Designing an antibody against a PqqD family protein

How does an antibody grip a surface where oily side chains lie close to acids and amides? It has to cover the nonpolar parts while giving polar groups partners that make up for the water they lose. That is the problem posed by this site on a PqqD family protein from Candidatus Thiomargarita nelsonii. All structures and binding effects described here are predicted by computation, and none has been measured.

Target sequence: MKTNKPSRKSDILLQEIGNEVFLYDPSKGNLHVLNPTAILVWNQCDGEHTLTEIEENLRENFQVADEIELHSDVIEIVQNFTELGVLSNNEVING

Starting antibody variable domains: VH: EVQLVESGGGLVQPGGSLRLSCAASGFTFFTYAMSWVRQAPGKGLEWVSVIYVNGNTNYADSVKGRFTISRHNSKNTLYLQMNSLRAEDTAVYYCARGNRRNSVWGQGTTVTVSS VL: DIVMTQSPSFLSASVGDRVTITCRASQGNSKKLAWYQQKPGKAPKLLIYAADKLRSGVPSRFSGSGSGTEFTLTISSLQPEDFATYYCQQESSTQPVTFGQGTKLEIK

The predicted pose of the binder on its target:
């Protein structure tokens, strides 16, 4: 079983429009709204961070107590990116 | 290209006030906690304050009630308002990204509190 | 507050040496610790986080270990660019962020 380090596709753009932040996929013409948690996860999808490392970055920036479970939330966000087709290569997530 | 640039340091009398600014570029500023860390001449690092994404703040005991951290997300700018300054506040003040894992640092701005 | 005490405060070593710096917490409730390198006139750089995780781009000769009250930073084969001051940083969700006093590593 292969450790997953999600990696965003190089042509996907992060755009601010008004008060909101979107992923723009120019190949499909799609816009996807992201909340601040999803933006931080997106920025960590660089092929160099495991899901556990992404969780730790969330705790650091959002002041999340150690006893609050984040693992399933991170998996859900990354799986949503996979379903949107914005991640490159082997997008299979192992929980 | 990820950068933090501090400004607003200078010479100030004891009891005076000063506001430091930190301009951020090259990353999505509002998704990160931001911190101030200081270093007195010839001394080690001292954590000063943090502001989290959710707006919560925390301070070192040595500055509580005198210093206020704030941020303006649309300007990509972090601030430190310093009131009732004391000689022991003399230091280089660094702006840093994150709280417990400061991945990016500015080069610092110098505050000198002297009569 | 948790007091972080580094040992030694000063270390003289030669290129190629194996170097170990320790950081001791006054209370055993910390599970996470970061290590920083600072060269004169420069801002600190993060090397190690979560006690033993190497930041991307940091040479593999750097490693960290420990938990509870005692943590170590190890440089397996010292290089000329490694002469600097090293700081540990402890934090918890219930405690202020604190730094060790620093360990100055100089060329012998």
């Amino acid at each position: 079983m292969k450790t997953n380090k999600p990696s965003r596709k190089s042509d996907i753009l992060l755009q601010e429009i008004g008060n909101e932040v979107f992923l723009y996929d120019p190949s499909k013409g799609n816009l996807h709204v992201l909340n601040p948690t999803a933006i931080l996860v997106w920025n960590q999808c660089d092929g160099e961070h495991t899901l556990t490392e992404i969780e730790e970055n969330l705790r650091e920036n959002f002041q999340v107590a150690d006893e609050i479970e984040l693992h399933s939330d991170v998996i859900e966000i990354v799986q949503n990116f996979t379903e949107l087709g914005v991640l490159s290569n082997n997008e299979v997530i192992n929980g | 290209e990820v950068q933090l640039v501090e400004s607003g340091g200078g010479l100030v009398q004891p009891g005076g006030s000063l506001r430091l600014s930190c301009a951020a570029s090259g990353f999505t500023f509002f998704t990160y906690a931001m911190s101030w860390v200081r270093q007195a001449p010839g001394k080690g690092l001292e954590w000063v304050s943090v502001i989290y994404v959710n707006g919560n703040t925390n301070y070192a005991d040595s500055v509580k009630g005198r210093f206020t951290i704030s941020r303006h997300n649309s300007k990509n700018t972090l601030y430190l308002q310093m009131n009732s300054l004391r000689a022991e506040d003399t230091a280089v003040y660094y702006c840093a990204r994150g709280n417990r894992r400061n991945s990016v640092w500015g080069q610092g701005t110098t505050v000198t509190v002297s009569s | 507050d948790i007091v972080m005490t580094q040992s030694p405060s000063f270390l003289s070593a030669s290129v190629g040496d194996r170097v170990t710096i320790t950081c001791r917490a006054s209370q055993g409730n910390s599970k996470k610790l970061a290590w920083y390198q600072q060269k004169p006139g420069k801002a600190p750089k993060l090397l190690i986080y979560a006690a033993d995780k190497l930041r991307s781009g940091v040479p593999s000769r750097f490693s960290g270990s420990g938990s509870g009250t005692e943590f170590t930073l190890t440089i397996s084969s010292l290089q000329p660019e490694d002469f600097a001051t090293y700081y540990c940083q402890q934090e918890s969700s219930t405690q202020p962020v604190t730094f060790g006093q620093g360990t100055k590593l100089e060329i012998k």

Numbering runs sequentially along each chain. Antibody residues are marked heavy-chain or light-chain, and all others belong to the target. H1 to H3 and L1 to L3 are the antibody's binding loops. Each variant is built from and compared with the template, the best design so far.

Problem: What happens with heavy-chain Y52E in H2 and light-chain E91W in L3?

Solution: The calculation strongly disfavors the pair and finds no reliable binding geometry. Heavy-chain Tyr52 rests against the target's Gln63, while light-chain Glu91 has no lasting contact. Trading the ring for a charge may be costly, but either substitution could be responsible.

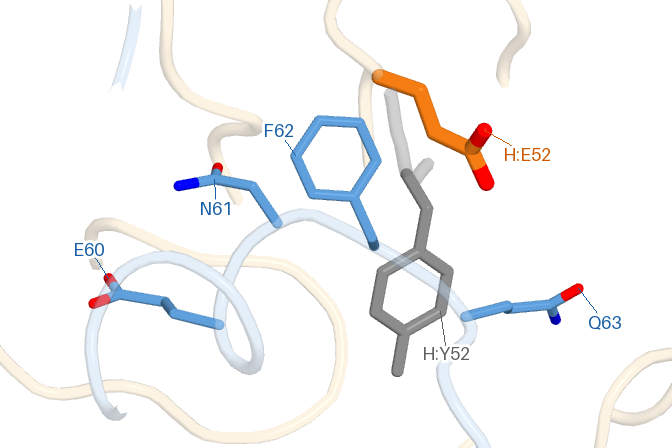
Heavy-chain Y52E near target Glu60 to Gln63, with the old side chain gray, the new one orange and target residues blue. The close-ups each come from a single predicted structure, whose polar contacts are dashed; the text counts only contacts that most of the models share.

Problem: How do heavy-chain Y52N and light-chain E91R fare at the same positions?

Solution: They too are strongly disfavored, with no dependable model of the complex. A small amide offers Gln63 less surface than tyrosine does, though the light-chain charge reversal may also matter.

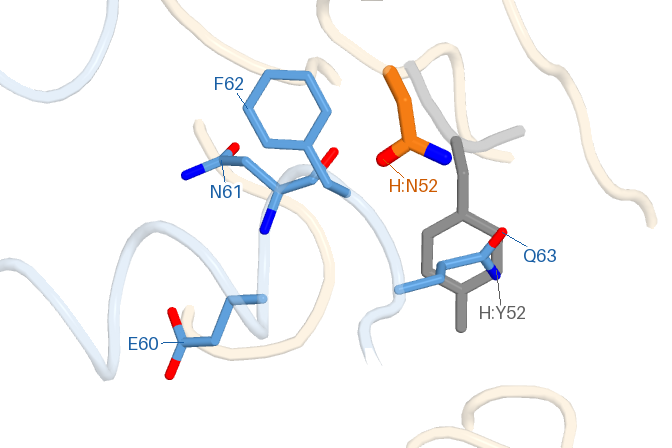
Heavy-chain Y52N beside target Glu60, Asn61, Phe62 and Gln63.

Problem: What about heavy-chain T31I in H1 together with heavy-chain Y52W?

Solution: This variant is favored and becomes the template. Heavy-chain Thr31 touched Ile39, whereas isoleucine also reaches Pro36 and Leu40 on that target helix. The tryptophan extends beyond Gln63 to cover Asn61 and Phe62. Both plausibly bury more surface, outweighing a lost hydrogen bond from heavy-chain Thr28 to Asn43.

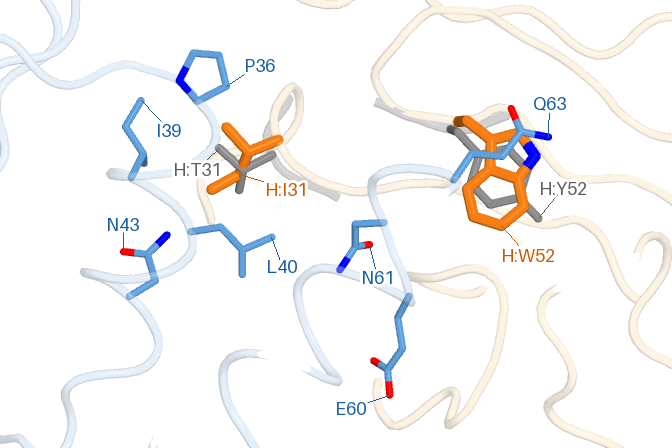
Heavy-chain T31I and Y52W with target Pro36, Ile39, Leu40, Asn61 and Gln63.

Problem: What follows from heavy-chain W52S and, in L3, light-chain S93A?

Solution: The calculation disfavors them. Serine at heavy-chain 52 keeps only the Gln63 contact, and alanine loses the hydrogen bonds that light-chain Ser93 made to Asp66. The salt bridge from heavy-chain Arg101 to Glu56 also disappears, so several losses may contribute.

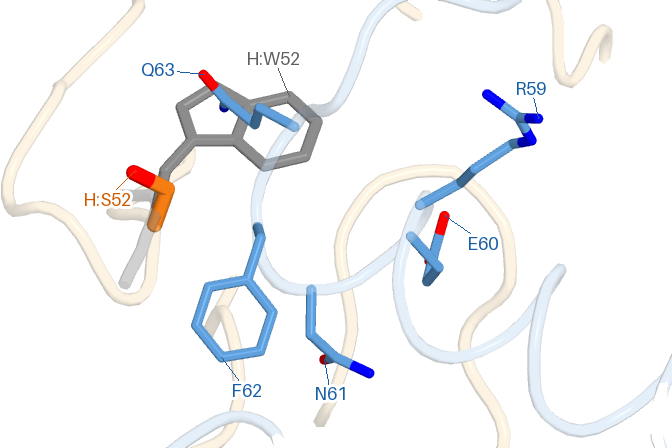
Heavy-chain W52S alongside target Arg59 to Gln63.

Problem: How does the template respond to heavy-chain T28I in H1 and N54Q in H2?

Solution: The pair is favored, and both substitutions are carried forward. Heavy-chain 28 only grazes Leu14, Ile39 and Asn43, before and after. Heavy-chain Asn54 hardly reached Gln63, but the longer glutamine lies against Phe62 and Gln63 and hydrogen-bonds to the latter's backbone. That reach is the likelier explanation, although it is not tested alone.

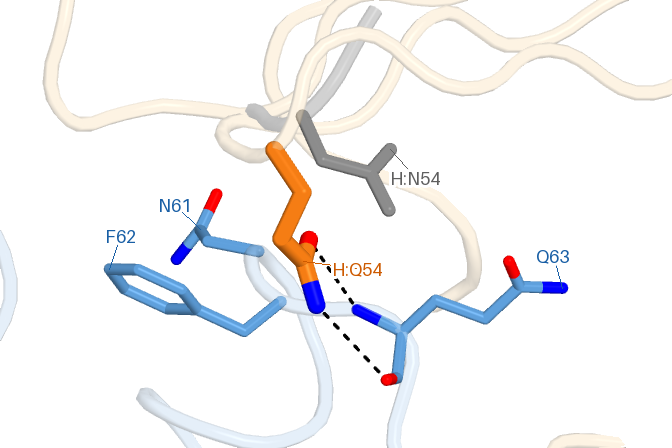
Heavy-chain N54Q with target Asn61, Phe62 and Gln63.

Problem: What is the effect of heavy-chain I31H with R97G in H3?

Solution: Strongly disfavored, this variant yields no trustworthy complex. Heavy-chain Ile31 sat against Ile39 and Leu40, which probably suit a polar ring less well. Heavy-chain Arg97 only brushed Glu60, but glycine there could loosen the loop.

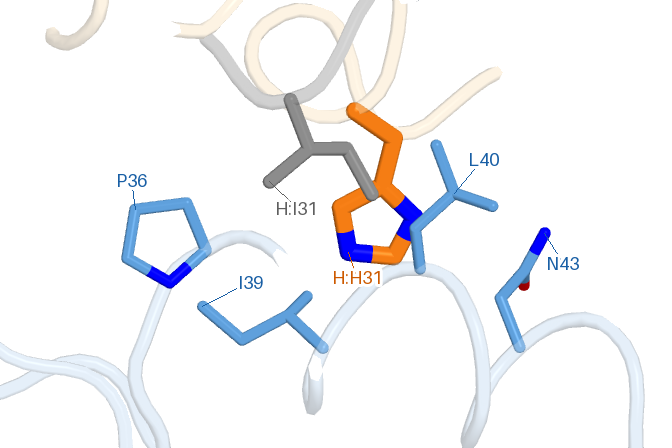
Heavy-chain I31H near target Pro36, Ile39, Leu40 and Asn43.

Problem: What do heavy-chain W52T and Q54L do to H2?

Solution: The calculation strongly disfavors them and cannot place the antibody reliably. Threonine lacks the ring that spanned Asn61 to Gln63, and leucine's side chain cannot hydrogen-bond to the Gln63 backbone. Either loss might undermine the fit.

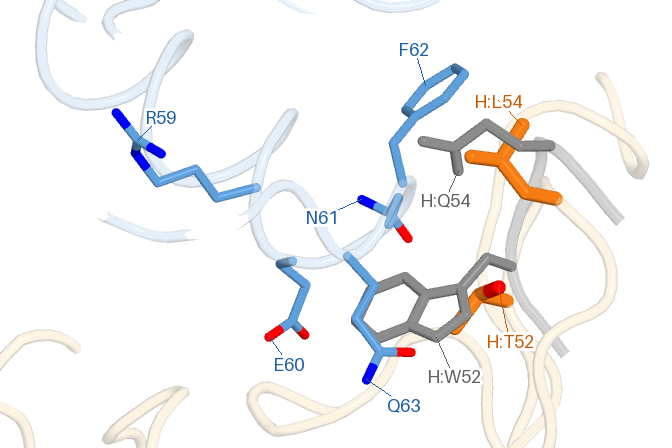
Heavy-chain W52T and Q54L beside target Arg59 to Gln63.

Problem: How do heavy-chain F30W and I31L, both in H1, fare with light-chain S92D in L3?

Solution: The combination is disfavored. Tryptophan keeps the phenylalanine's contacts with Val21 and Ile39 and adds a hydrogen bond to Glu16. However, leucine retains Ile39 while losing Leu40. Light-chain Ser92 only skimmed Asp66, and its replacement puts a negative charge beside that acid, where repulsion is likely.

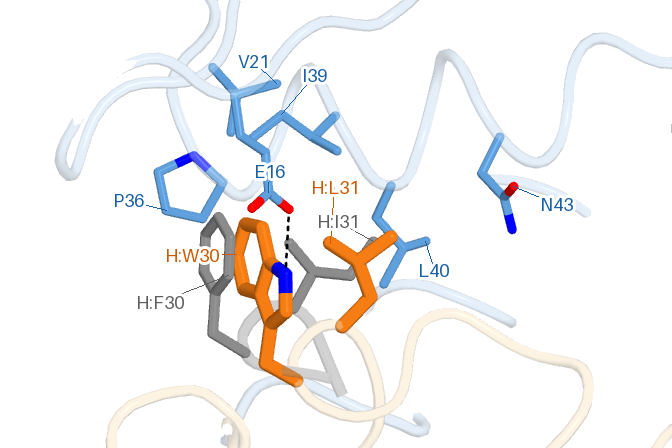
Heavy-chain F30W and I31L with target Glu16, Val21, Ile39 and Leu40.

Problem: What comes of heavy-chain A33Q in H1 and light-chain S93H?

Solution: The result is strongly disfavored. Glutamine keeps the alanine's contacts with Asn61 and adds a hydrogen bond to Glu60, but histidine gives up the serine's hydrogen bonds to Asp66. Heavy-chain Trp52 also loses Phe62, and heavy-chain Gln54 switches backbone partners. The larger side chains may be displacing the loops.

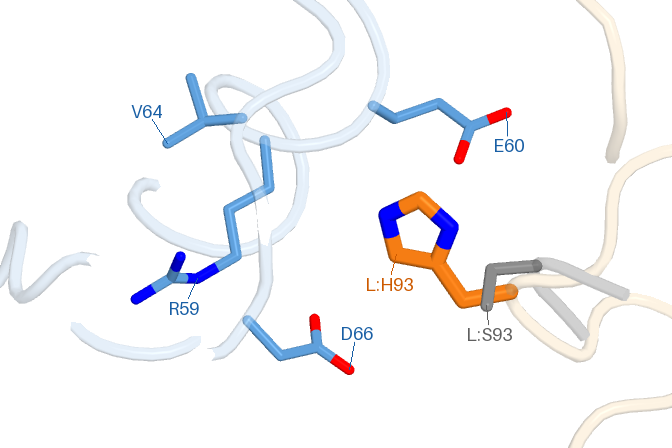
Light-chain S93H near target Arg59, Glu60, Val64 and Asp66, with the old antibody laid onto the new pose.

Problem: What if heavy-chain I28Q and W52H are combined with R101Y in H3?

Solution: The calculation strongly disfavors this set. Glutamine turns glancing contacts into hydrogen bonds with Glu16 and Asn43. Histidine, though, covers only Gln63, and tyrosine stays against Glu60 without the arginine's salt bridge to Glu56. The new hydrogen bonds apparently cannot make up for what is lost.

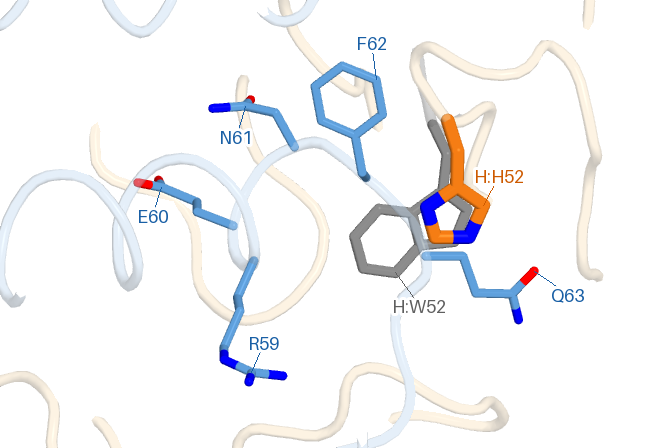
Heavy-chain W52H alongside target Arg59 to Gln63.

Problem: Where does heavy-chain F30R lead when joined by N99R and R101K in H3?

Solution: This set is favored and becomes the template. Arginine at heavy-chain 30 gives up Ile39 but still lies against Val21, forms a salt bridge with Glu16 and hydrogen-bonds to the Asn19 backbone. A long chain with a charged tip seems well matched to that mixed surface. Heavy-chain 99 and 101 lose their hydrogen bonds to Glu60, and the Glu56 salt bridge goes, while heavy-chain Asn102 gains bonds to Asn57 and Glu60. The credit cannot be divided among the substitutions.

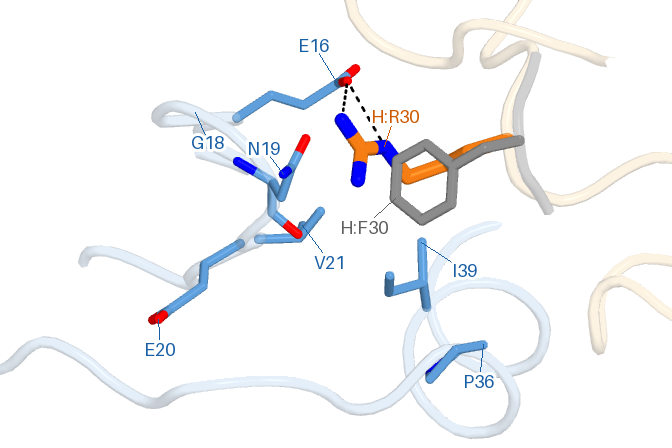
Heavy-chain F30R with target Glu16, Asn19, Val21 and Ile39.

Problem: What do light-chain T94G and Q95S do in L3?

Solution: The calculation is essentially indifferent, so the template stays. Light-chain 94 hydrogen-bonds to Gln63 through its backbone, which glycine can also do. Light-chain 95 has no lasting target contact in either form.

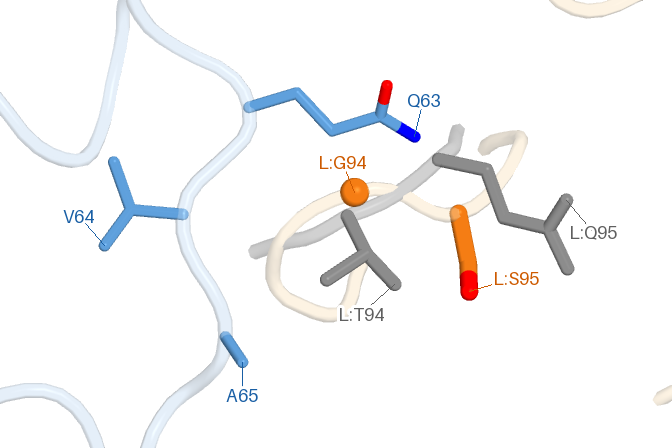
Light-chain T94G and Q95S near target Gln63, Val64 and Ala65.

Problem: How about heavy-chain Q54N with light-chain K32R in L1?

Solution: These substitutions are disfavored. Arginine preserves the lysine's salt bridge to Asp66. Asparagine keeps Phe62 and the backbone hydrogen bond but no longer nestles against Gln63, so its shorter reach is a plausible cause.

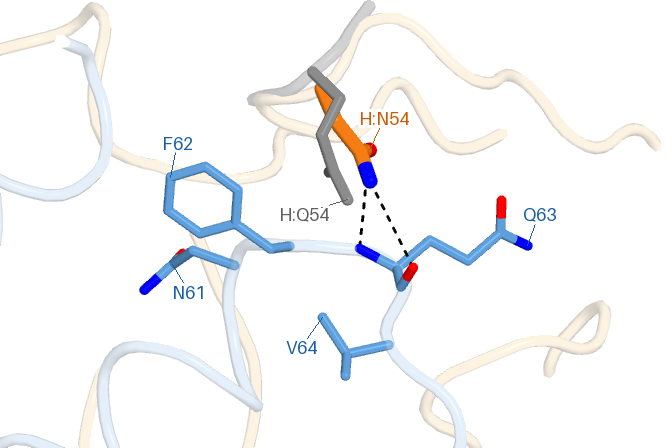
Heavy-chain Q54N beside target Asn61 to Val64.

Problem: What happens with heavy-chain A33I and W52I?

Solution: Both together are strongly disfavored, and no credible binding geometry emerges. Heavy-chain Ala33 sits against Asn61, where a branched side chain may not fit. Isoleucine also lacks the broad face with which tryptophan covered Asn61 to Gln63.

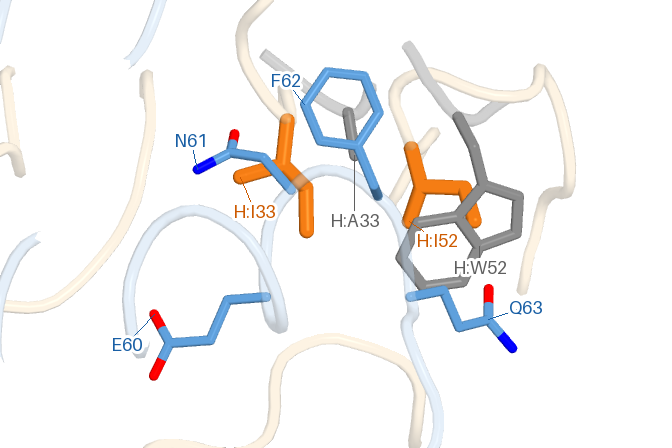
Heavy-chain A33I and W52I with target Glu60 to Gln63.

Problem: How does H1 fare with heavy-chain I31V and Y32M?

Solution: The calculation disfavors the variant. Valine holds Ile39 and Leu40 but misses Asn43, which isoleucine reaches in this template. Methionine meets Asn61 more closely than the tyrosine did, yet heavy-chain Asn102 loses its bond to Asn57. These losses may outweigh the gain.

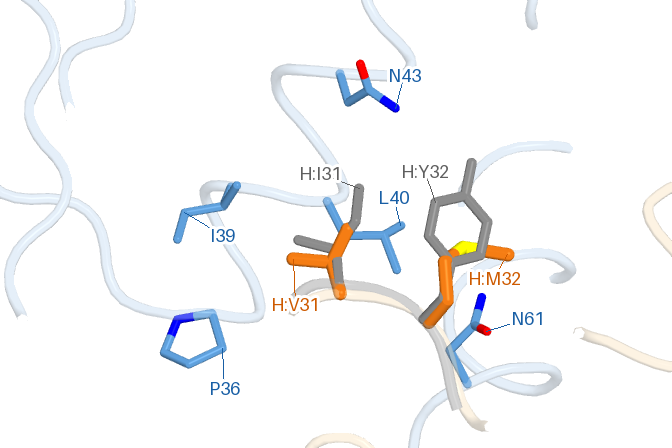
Heavy-chain I31V and Y32M near target Ile39, Leu40, Asn43 and Asn61.

Problem: What results from heavy-chain R30N, Y32R and Q54L?

Solution: This combination is strongly disfavored. Asparagine loses the arginine's hold on Glu16, Asn19 and Val21, while heavy-chain 32 remains only loosely engaged. Leucine touches Pro36 and Phe62 but abandons Gln63, and heavy-chain Asn102 loses its hydrogen bonds. A new salt bridge from heavy-chain Arg100 to Glu60 seems insufficient compensation.

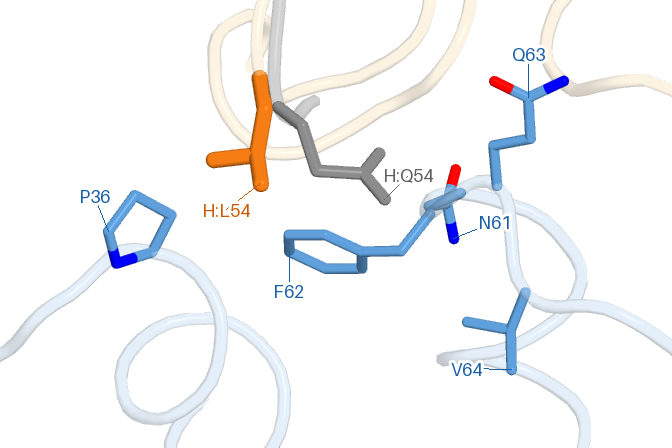
Heavy-chain Q54L with target Pro36, Phe62 and Gln63.

Problem: What is the effect of heavy-chain I31L paired with light-chain T94G?

Solution: The pair is disfavored by the calculation. Leucine meets Ile39, Leu40 and Asn43 just as isoleucine does, but heavy-chain Arg30 slips off Val21, and this time glycine loses the backbone bond to Gln63. The glycine was tolerated in an earlier variant, which casts suspicion on leucine's shape, though the contacts do not settle it.

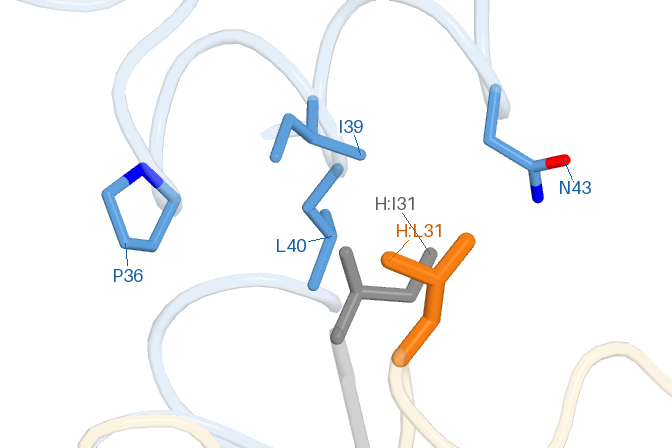
Heavy-chain I31L beside target Pro36, Ile39, Leu40 and Asn43.

The best design overall carries heavy-chain T28I, F30R, T31I, Y52W, N54Q, N99R and R101K, with the light chain unchanged. The calculation strongly favors it over the starting antibody and models its interface with confidence.

Final sequence: VH: EVQLVESGGGLVQPGGSLRLSCAASGFIFRIYAMSWVRQAPGKGLEWVSVIWVQGNTNYADSVKGRFTISRHNSKNTLYLQMNSLRAEDTAVYYCARGRRKNSVWGQGTTVTVSS VL: DIVMTQSPSFLSASVGDRVTITCRASQGNSKKLAWYQQKPGKAPKLLIYAADKLRSGVPSRFSGSGSGTEFTLTISSLQPEDFATYYCQQESSTQPVTFGQGTKLEIK

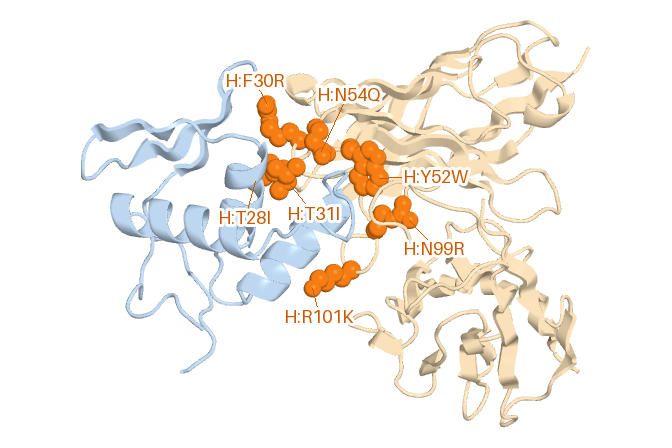
The final complex, with the target pale blue, the antibody pale orange and side chains that differ from the start as orange spheres.

What does this target want? The predictions favor broad coverage of its Asn61 to Gln63 stretch, with tryptophan at heavy-chain 52, glutamine at heavy-chain 54 and a small alanine at heavy-chain 33. Heavy-chain Val53, Asn56 and Asn58 add hydrogen bonds there. The helix bearing Ile39 and Leu40 appears best served by isoleucine at heavy-chain 31, and Glu16 and Val21 by arginine at heavy-chain 30. Heavy-chain Asn102 supplies polar partners for Asn57 and Glu60, while Asp66 pairs with a positive charge at light-chain 32 and a hydroxyl at light-chain 93.

The predictions argue against smaller side chains at heavy-chain 52, bulk at heavy-chain 33, leucine at heavy-chain 54 and an acid beside Asp66. Because every variant changes several residues, these preferences are inferred from combinations. They suggest that an added hydrogen bond is seldom worth the loss of an existing close fit.